The binder covers a mostly helical face of Pcc1, a protein from Agaricomycetes annotated as a transcription factor. The surface is largely nonpolar, with some polar and charged side chains among the hydrophobic ones. The binder is a 118-residue nanobody, numbered sequentially along its chain rather than by an antibody scheme. All structures and binding effects described here come from computational prediction, not laboratory measurement.

Target sequence: MDSDWHTINIEIPFASNKHALIVKQVIEVDAELQPHAVKRELSVRDDKLIATFRTLTVRLARLTLNGFLENVDLVVRTIEVFGEGAEQKAS

Starting nanobody: QVQLQESGGGLVQAGGSLRLSCAASAAFPSLSVTGWYRQAPGKERAAAAAAINNVQIYAADSVKGRFTISRDNAKNTVYLQMNSLKPEDTAVYYCAAGSRYSVDFDYWGQGTQVTVSS

This is the structural model for those sequences.
Amino acid sequence: MDSDWHTINIEIPFASNKHALIVKQVIEVDAELQPHAVKRELSVRDDKLIATFRTLTVRLARLTLNGFLENVDLVVRTIEVFGEGAEQKAS
Amino acid sequence: QVQLQESGGGLVQAGGSLRLSCAASAAFPSLSVTGWYRQAPGKERAAAAAAINNVQIYAADSVKGRFTISRDNAKNTVYLQMNSLKPEDTAVYYCAAGSRYSVDFDYWGQGTQVTVSS
């Protein structure tokens, strides 16, 4: 009998396929902090990032999802600041 | 506190290439933004290229296809490969890095001069 892993599937739409690919590429570079207890799969379909997380506990599922969403939000905000053709003010 | 040190600037003829390096005193945080800015004489400092992690997310229209930013996390170094240089690329080039939770740049190098002669 397989162990009782918890699975979360989420799809996040972006403004374009290019943005979805950038977000995937940025996030997938980082290793999982707890690779024995969290498994992550990322793919892009059209303008969506598709993420699947499998975790040993419900608490890990919540922490993993929250951290992932915070990371996606940061990447999107940074892309928006620099946007194609947009100027970045030096501070 | 991160210190950034640029190198690789100098004089080059139009059509030539240079690679700028920016060594950081500490590892770049995950999801951190790094970038290269430049300030030409009489102009404001402006972004030339930027990346999050190892992924380029921005290049100014004036340098697209010619400049490429990259990052070697093992060496704590950011690079700017500049090809097909033009006299209008003459500027002081600054390396910049942000913290993980900021879209602003918190750390700046002192700059390196690039001069492109015709």

Each mutant is built on the incumbent, the best design so far, and compared with it. Swaps are always in the binder, and the residues they touch belong to the target unless stated otherwise.

## Mutant 1

Y58→I replaces a CDR2 tyrosine lying against target F82, and D104→K reverses a CDR3 charge that has no steady target contact. Predicted affinity declines from the starting design. I58 still meets F82, while K104 only grazes it. Either the lost ring or the new charge could be responsible.

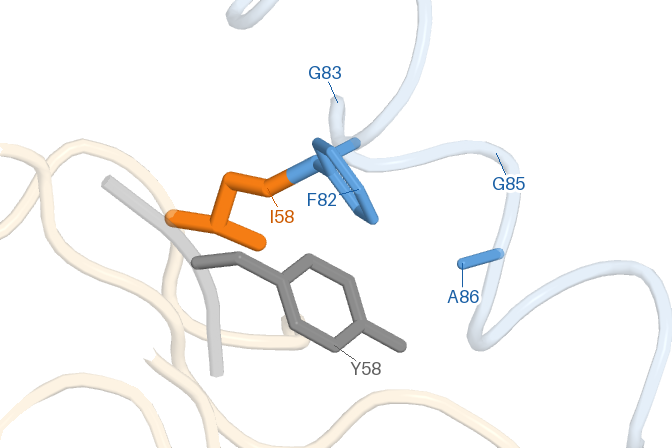
Y58→I beside target F82 and G83, with the old side chain gray, the new one orange and target residues blue. The close-ups each come from a single predicted structure, whose polar contacts are dashed; only those that persist from model to model count as bonds in the text.

## Mutant 2

L31→M alters a CDR1 residue resting on N71 and L74. Modelled binding improves, and this mutant becomes the incumbent. M31 keeps those partners and reaches V26, probably because methionine is longer and more flexible. Binder Y101 also gains a hydrogen bond to N71 and contact with L74.

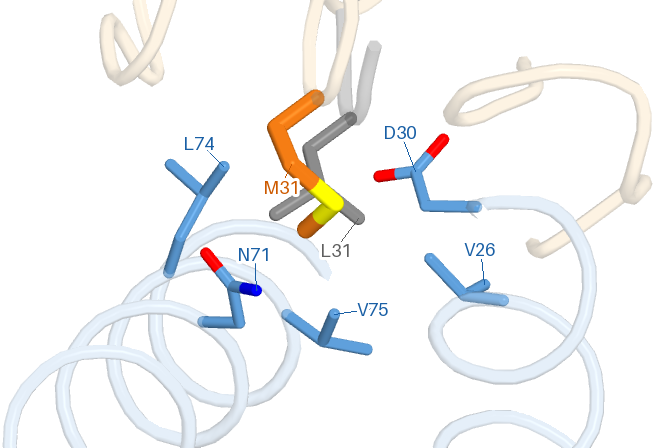
L31→M among target V26, N71 and L74.

## Mutant 3

M31→L restores the leucine, giving up the methionine that touches V26, N71 and L74. I52→H replaces a CDR2 side chain nestled against V26, V75 and T78. Predicted binding after these swaps is much weaker. L31 retains only N71, although H52 keeps the old contacts and hydrogen-bonds to T78. The reversion undoes an earlier gain, and a polar ring among valines may add to the cost.

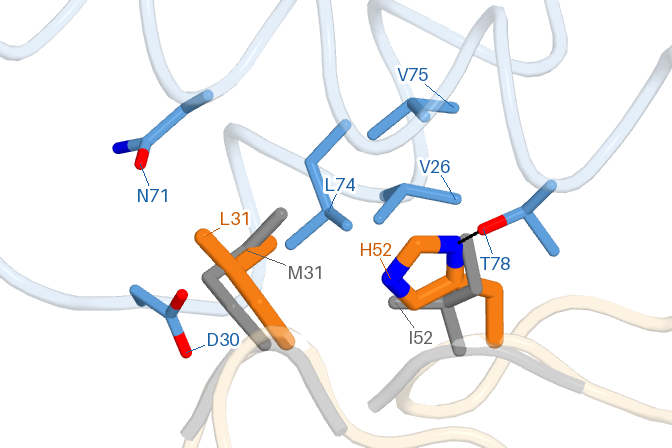
I52→H and M31→L near target V26, N71, V75 and T78.

## Mutant 4

Y58→R puts a positive charge in place of the ring beside F82. The expected effect is weaker binding. R58 hydrogen-bonds to the F82 backbone and touches G83 and E84, while binder I57 loses F82. That loss may matter, but the otherwise richer contacts do not readily explain the result.

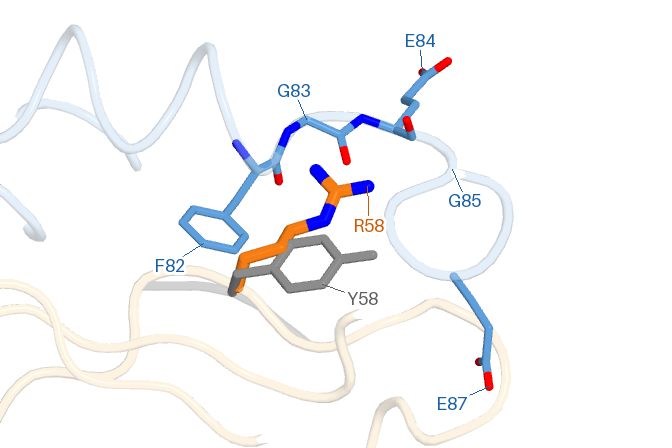
Y58→R alongside target F82, G83 and E84.

## Mutant 5

V33→T adds a hydroxyl to a CDR1 residue that brushes T78 and F82. N53→L replaces a CDR2 asparagine that touches V29 and hydrogen-bonds to the V26 backbone. Computed affinity falls below the incumbent's. T33 only skims T78, L53 keeps V29 but cannot form the hydrogen bond, and binder S30 loses its bond to D30. These polar losses may contribute, though neither swap is isolated.

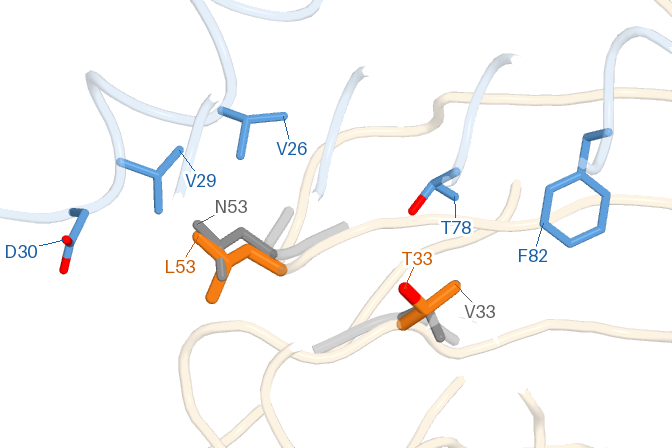
N53→L and V33→T with target V26, V29, T78 and F82.

## Mutant 6

M31→F introduces a ring where methionine meets V26, N71 and L74. Binding deteriorates in the model. F31 keeps these contacts and adds I27 and D30, but binder N53 loses its hold on V26 and V29. The rigid ring plausibly fits at its neighbour's expense.

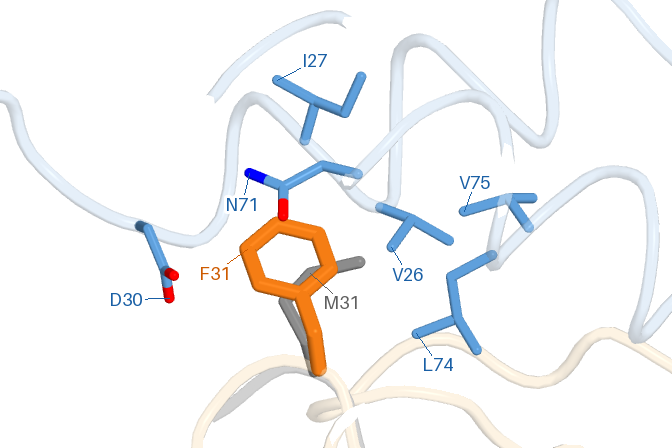
M31→F among target V26, I27, D30, N71 and L74.

## Mutant 7

S30→K lengthens a CDR1 residue that hydrogen-bonds to target D30. Binding after this swap is predicted to be stronger, and the mutant takes over as incumbent. K30 forms a salt bridge with D30 and lies against V29, although binder N53 loses its bond to the V26 backbone. Lysine seems suited to this spot, offering a charged tip for the aspartate and a hydrocarbon stem for the valine.

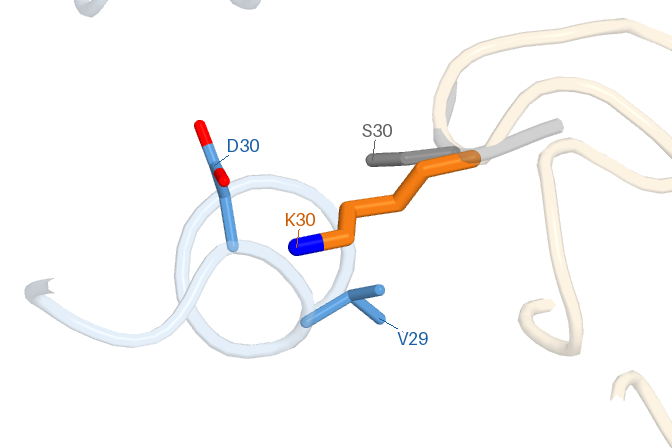
S30→K next to target V29 and D30.

## Mutant 8

N53→W enlarges a residue touching V29. Y101→G removes a CDR3 side chain that covers E70, N71 and L74 and hydrogen-bonds to N71. The predicted effect is that binding weakens. W53 finds no partner beyond V29, and G101 preserves only the backbone hydrogen bond to R77. Losing the tyrosine is a plausible cause, but the tryptophan may share the blame.

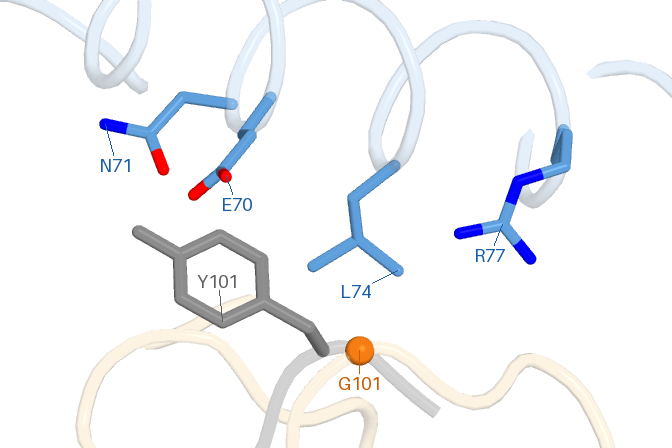
Y101→G facing target E70, N71, L74 and R77.

## Mutant 9

I52→L moves the branch point of a side chain that now contacts V26, L74, V75 and T78. Predicted affinity drops relative to the incumbent. L52 touches only V26 and V75 here, and binder V33 also loses T78. Since the two residues are equal in size and similarly hydrophobic, shape is the probable difference.

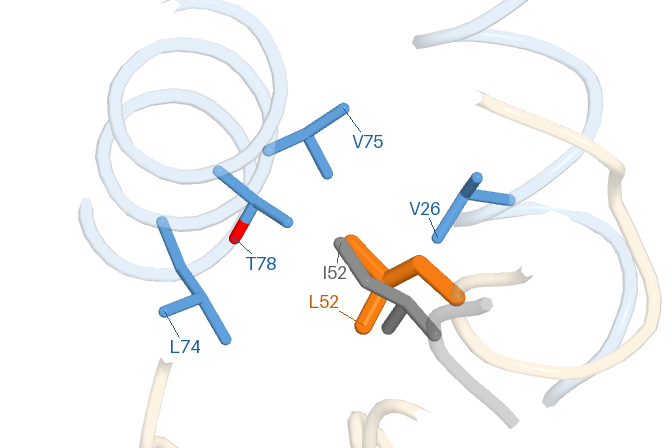
I52→L amid target V26, L74, V75 and T78.

## Mutant 10

I52→V shortens the residue between V26, L74, V75 and T78, while Y101→F removes the hydroxyl from the tyrosine bonded to N71. Modelled binding worsens. V52 no longer reaches V75, and F101 keeps E70 and L74 but loses N71. Each small deletion removes an interaction, so either could matter.

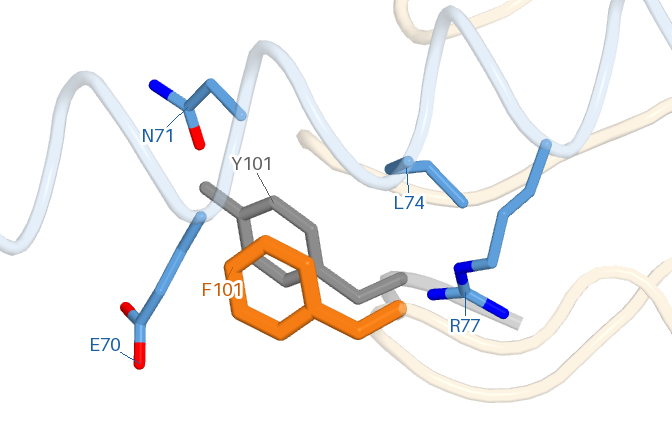
Y101→F near target E70, N71, L74 and R77.

## Mutant 11

F105→V shrinks a CDR3 residue whose ring rests against F82. Computed binding after the swap is far weaker. V105 has no steady target contact, and binder M31, I52 and Y101 each lose a partner. Valine is probably too short to reach F82, and the effect appears to spread across the interface.

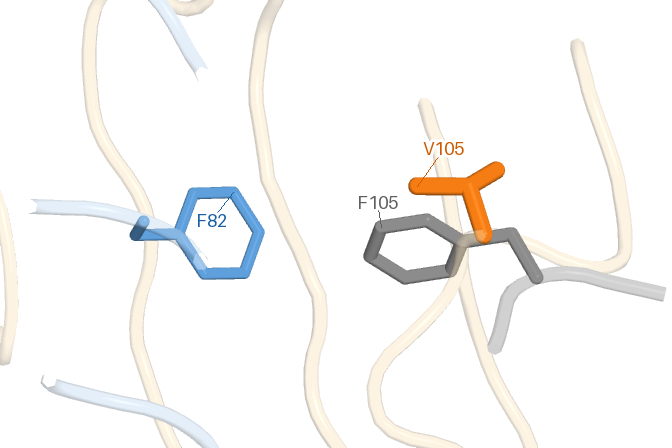
F105→V opposite target F82.

## Mutant 12

M31→S trims the methionine, which in this incumbent touches V26, V29, D30 and N71. The expected result is weaker binding. S31 makes only a hydrogen bond to N71, while binder Y101 loses its own. A small polar group apparently cannot replace methionine's nonpolar coverage.

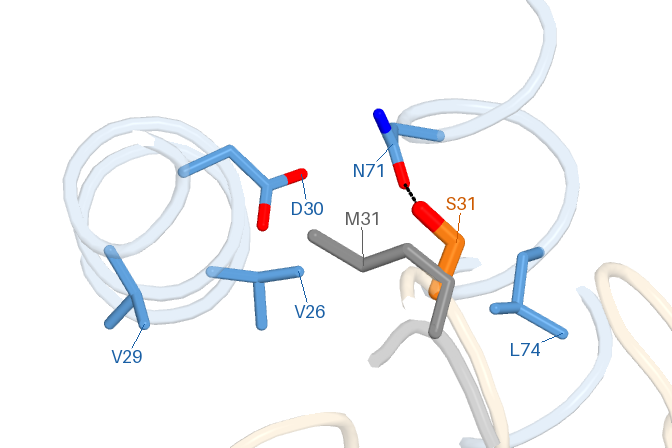
M31→S with target V26, V29, D30 and N71.

## Mutant 13

F105→I replaces the ring against F82 with a branched aliphatic side chain. Predicted affinity declines sharply. I105 touches Q88 instead of F82, and binder M31, I52 and Y101 lose the same partners as with valine. Hydrophobicity alone seems insufficient if the side chain misses F82.

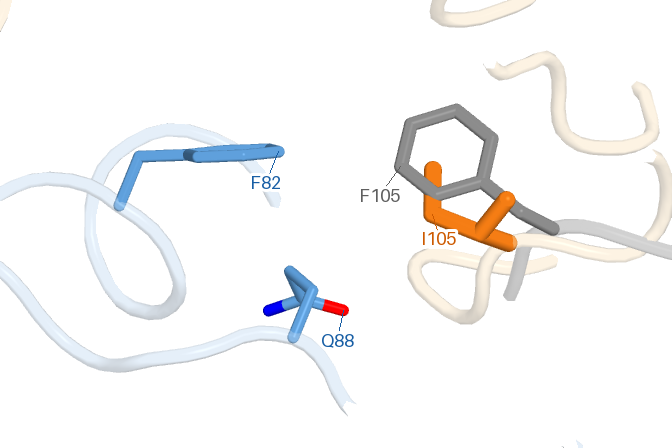
F105→I near target F82 and Q88.

## Mutant 14

Y58→W and F105→M change two aromatic residues that both lean on F82. Binding improves in the model, and both swaps pass into the new incumbent. W58 stays against F82 and adds a hydrogen bond to its backbone. M105 also keeps F82, suggesting that a long, flexible chain reaches where valine and isoleucine do not. The gain cannot be assigned to either swap alone.

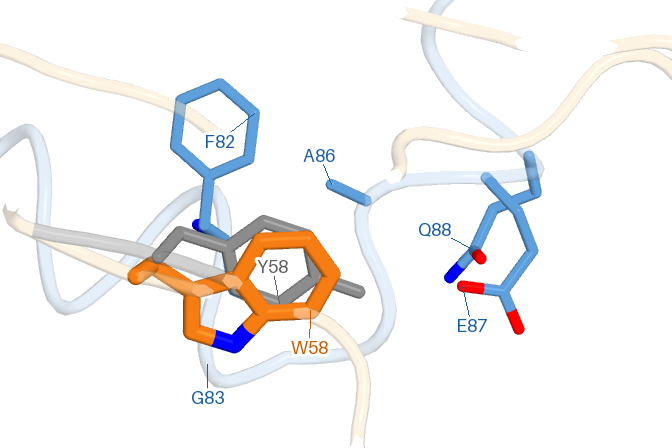
Y58→W beside target F82, G83 and A86.

## Mutant 15

I52→L again changes the residue touching V26, L74, V75 and T78, now with V103→A, which shortens a CDR3 contact with R77, T78 and V81. Predicted binding after these swaps is weaker. L52 keeps all the isoleucine's partners this time, but A103 loses V81 and the salt bridge from binder K30 disappears. Leucine was unfavourable on its own earlier, so the alanine's share is uncertain.

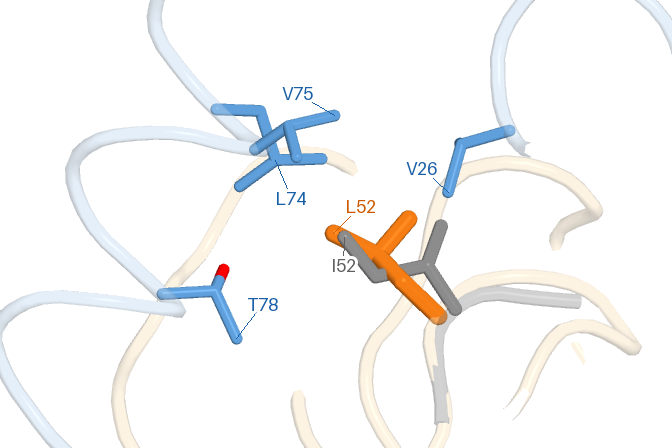
I52→L surrounded by target V26, L74, V75 and T78.

## Mutant 16

S32→K places a long, charged side chain at a CDR1 position that only grazes L74. It is paired with I52→L, at the site bordered by V26, L74, V75 and T78. The expected effect is much weaker binding. K32 finds no steady partner, L52 retains the old contacts, and binder K30 and M31 both lose V29. This hints at a disturbed CDR1, though the pair does not isolate the cause.

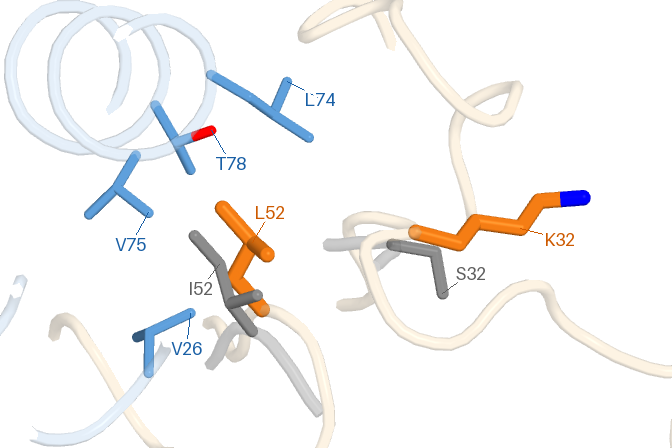
I52→L and S32→K with target V26, L74, V75 and T78.

## Mutant 17

S32→K is now the only swap, replacing the serine at the edge of L74. Computed affinity falls far below the incumbent's, so the lysine suffices for a large loss. K32 lies against L74, but binder K30 loses its salt bridge, and both K30 and M31 leave V29. Lysine's bulk or charge probably unsettles the neighbouring CDR1 residues.

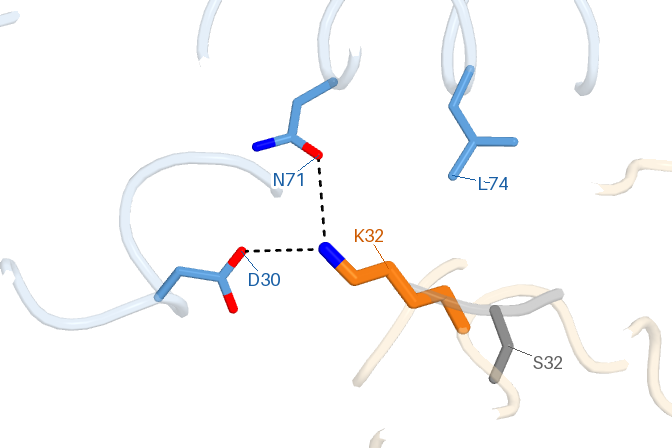
S32→K near target D30, N71 and L74.

## Mutant 18

S32→K, beside L74, is combined with V103→A, which trims the valine lying on R77, T78 and V81. Modelled binding deteriorates greatly. The nanobody shifts on the target, leaving K32 without a steady contact and A103 against V81 and F82. The K30 salt bridge is again absent. The lysine could account for the loss, and the smaller residue at 103 offers no rescue.

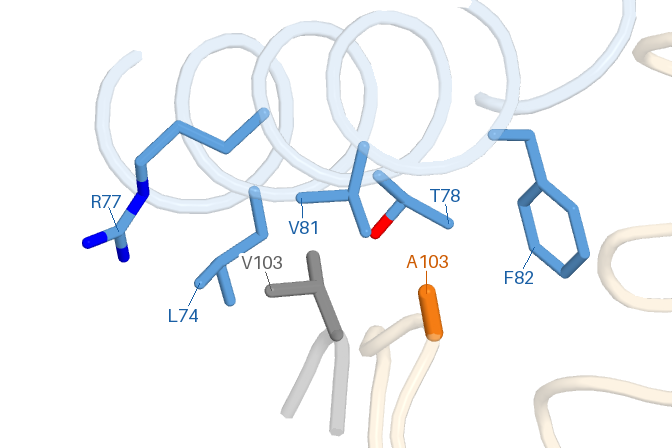
V103→A by target R77, T78, V81 and F82.

## Mutant 19

V33→K puts a charge into a CDR1 position that contacts T78 and F82. Binding after this swap is predicted to be weaker. The binder changes position, K33 keeps only T78, and the K30 salt bridge breaks. New hydrogen bonds from binder N53 do not compensate. This largely nonpolar spot probably has little room for a long, charged side chain.

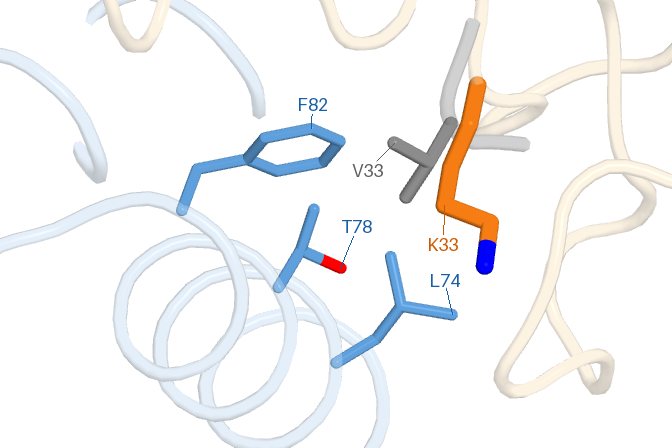
V33→K with target L74, T78 and F82.

## What this surface wants

The best design overall is mutant 14, carrying S30→K, L31→M, Y58→W and F105→M. Its interface is modelled with confidence, and its predicted binding is far better than that of the starting nanobody.

Final sequence: QVQLQESGGGLVQAGGSLRLSCAASAAFPKMSVTGWYRQAPGKERAAAAAAINNVQIWAADSVKGRFTISRDNAKNTVYLQMNSLKPEDTAVYYCAAGSRYSVDMDYWGQGTQVTVSS

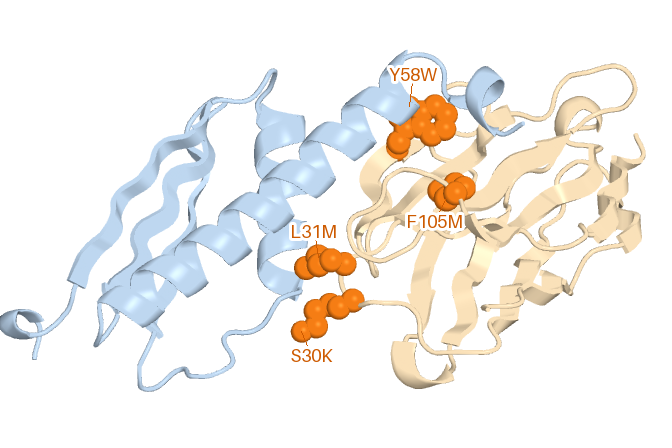
The final complex, with the target pale blue, the binder pale orange and side chains that differ from the start as orange spheres.

The predictions favour a nonpolar enclosure around target F82, supplied by binder V33, Y37, A47, A50, W58 and M105. Position 105 does best with a side chain that reaches F82, such as phenylalanine or methionine, and position 58 with a large aromatic. Across the rest of the helical face, the preferred residues are a flexible methionine at 31 and isoleucine at 52, against V26, L74, V75 and T78. At target D30, lysine at binder position 30 offers both a salt bridge and contact with V29. Y101, bonded to N71, and V103, against V81, also appear worth keeping, although each is changed only alongside another swap.

The predictions argue most strongly against valine or isoleucine at 105 and lysine at 32. They also disfavour lysine at 33, arginine at 58, leucine at 52, and serine or phenylalanine at 31. Additional contacts do not by themselves signal better predicted binding, particularly when they come at the cost of those a neighbouring residue already makes.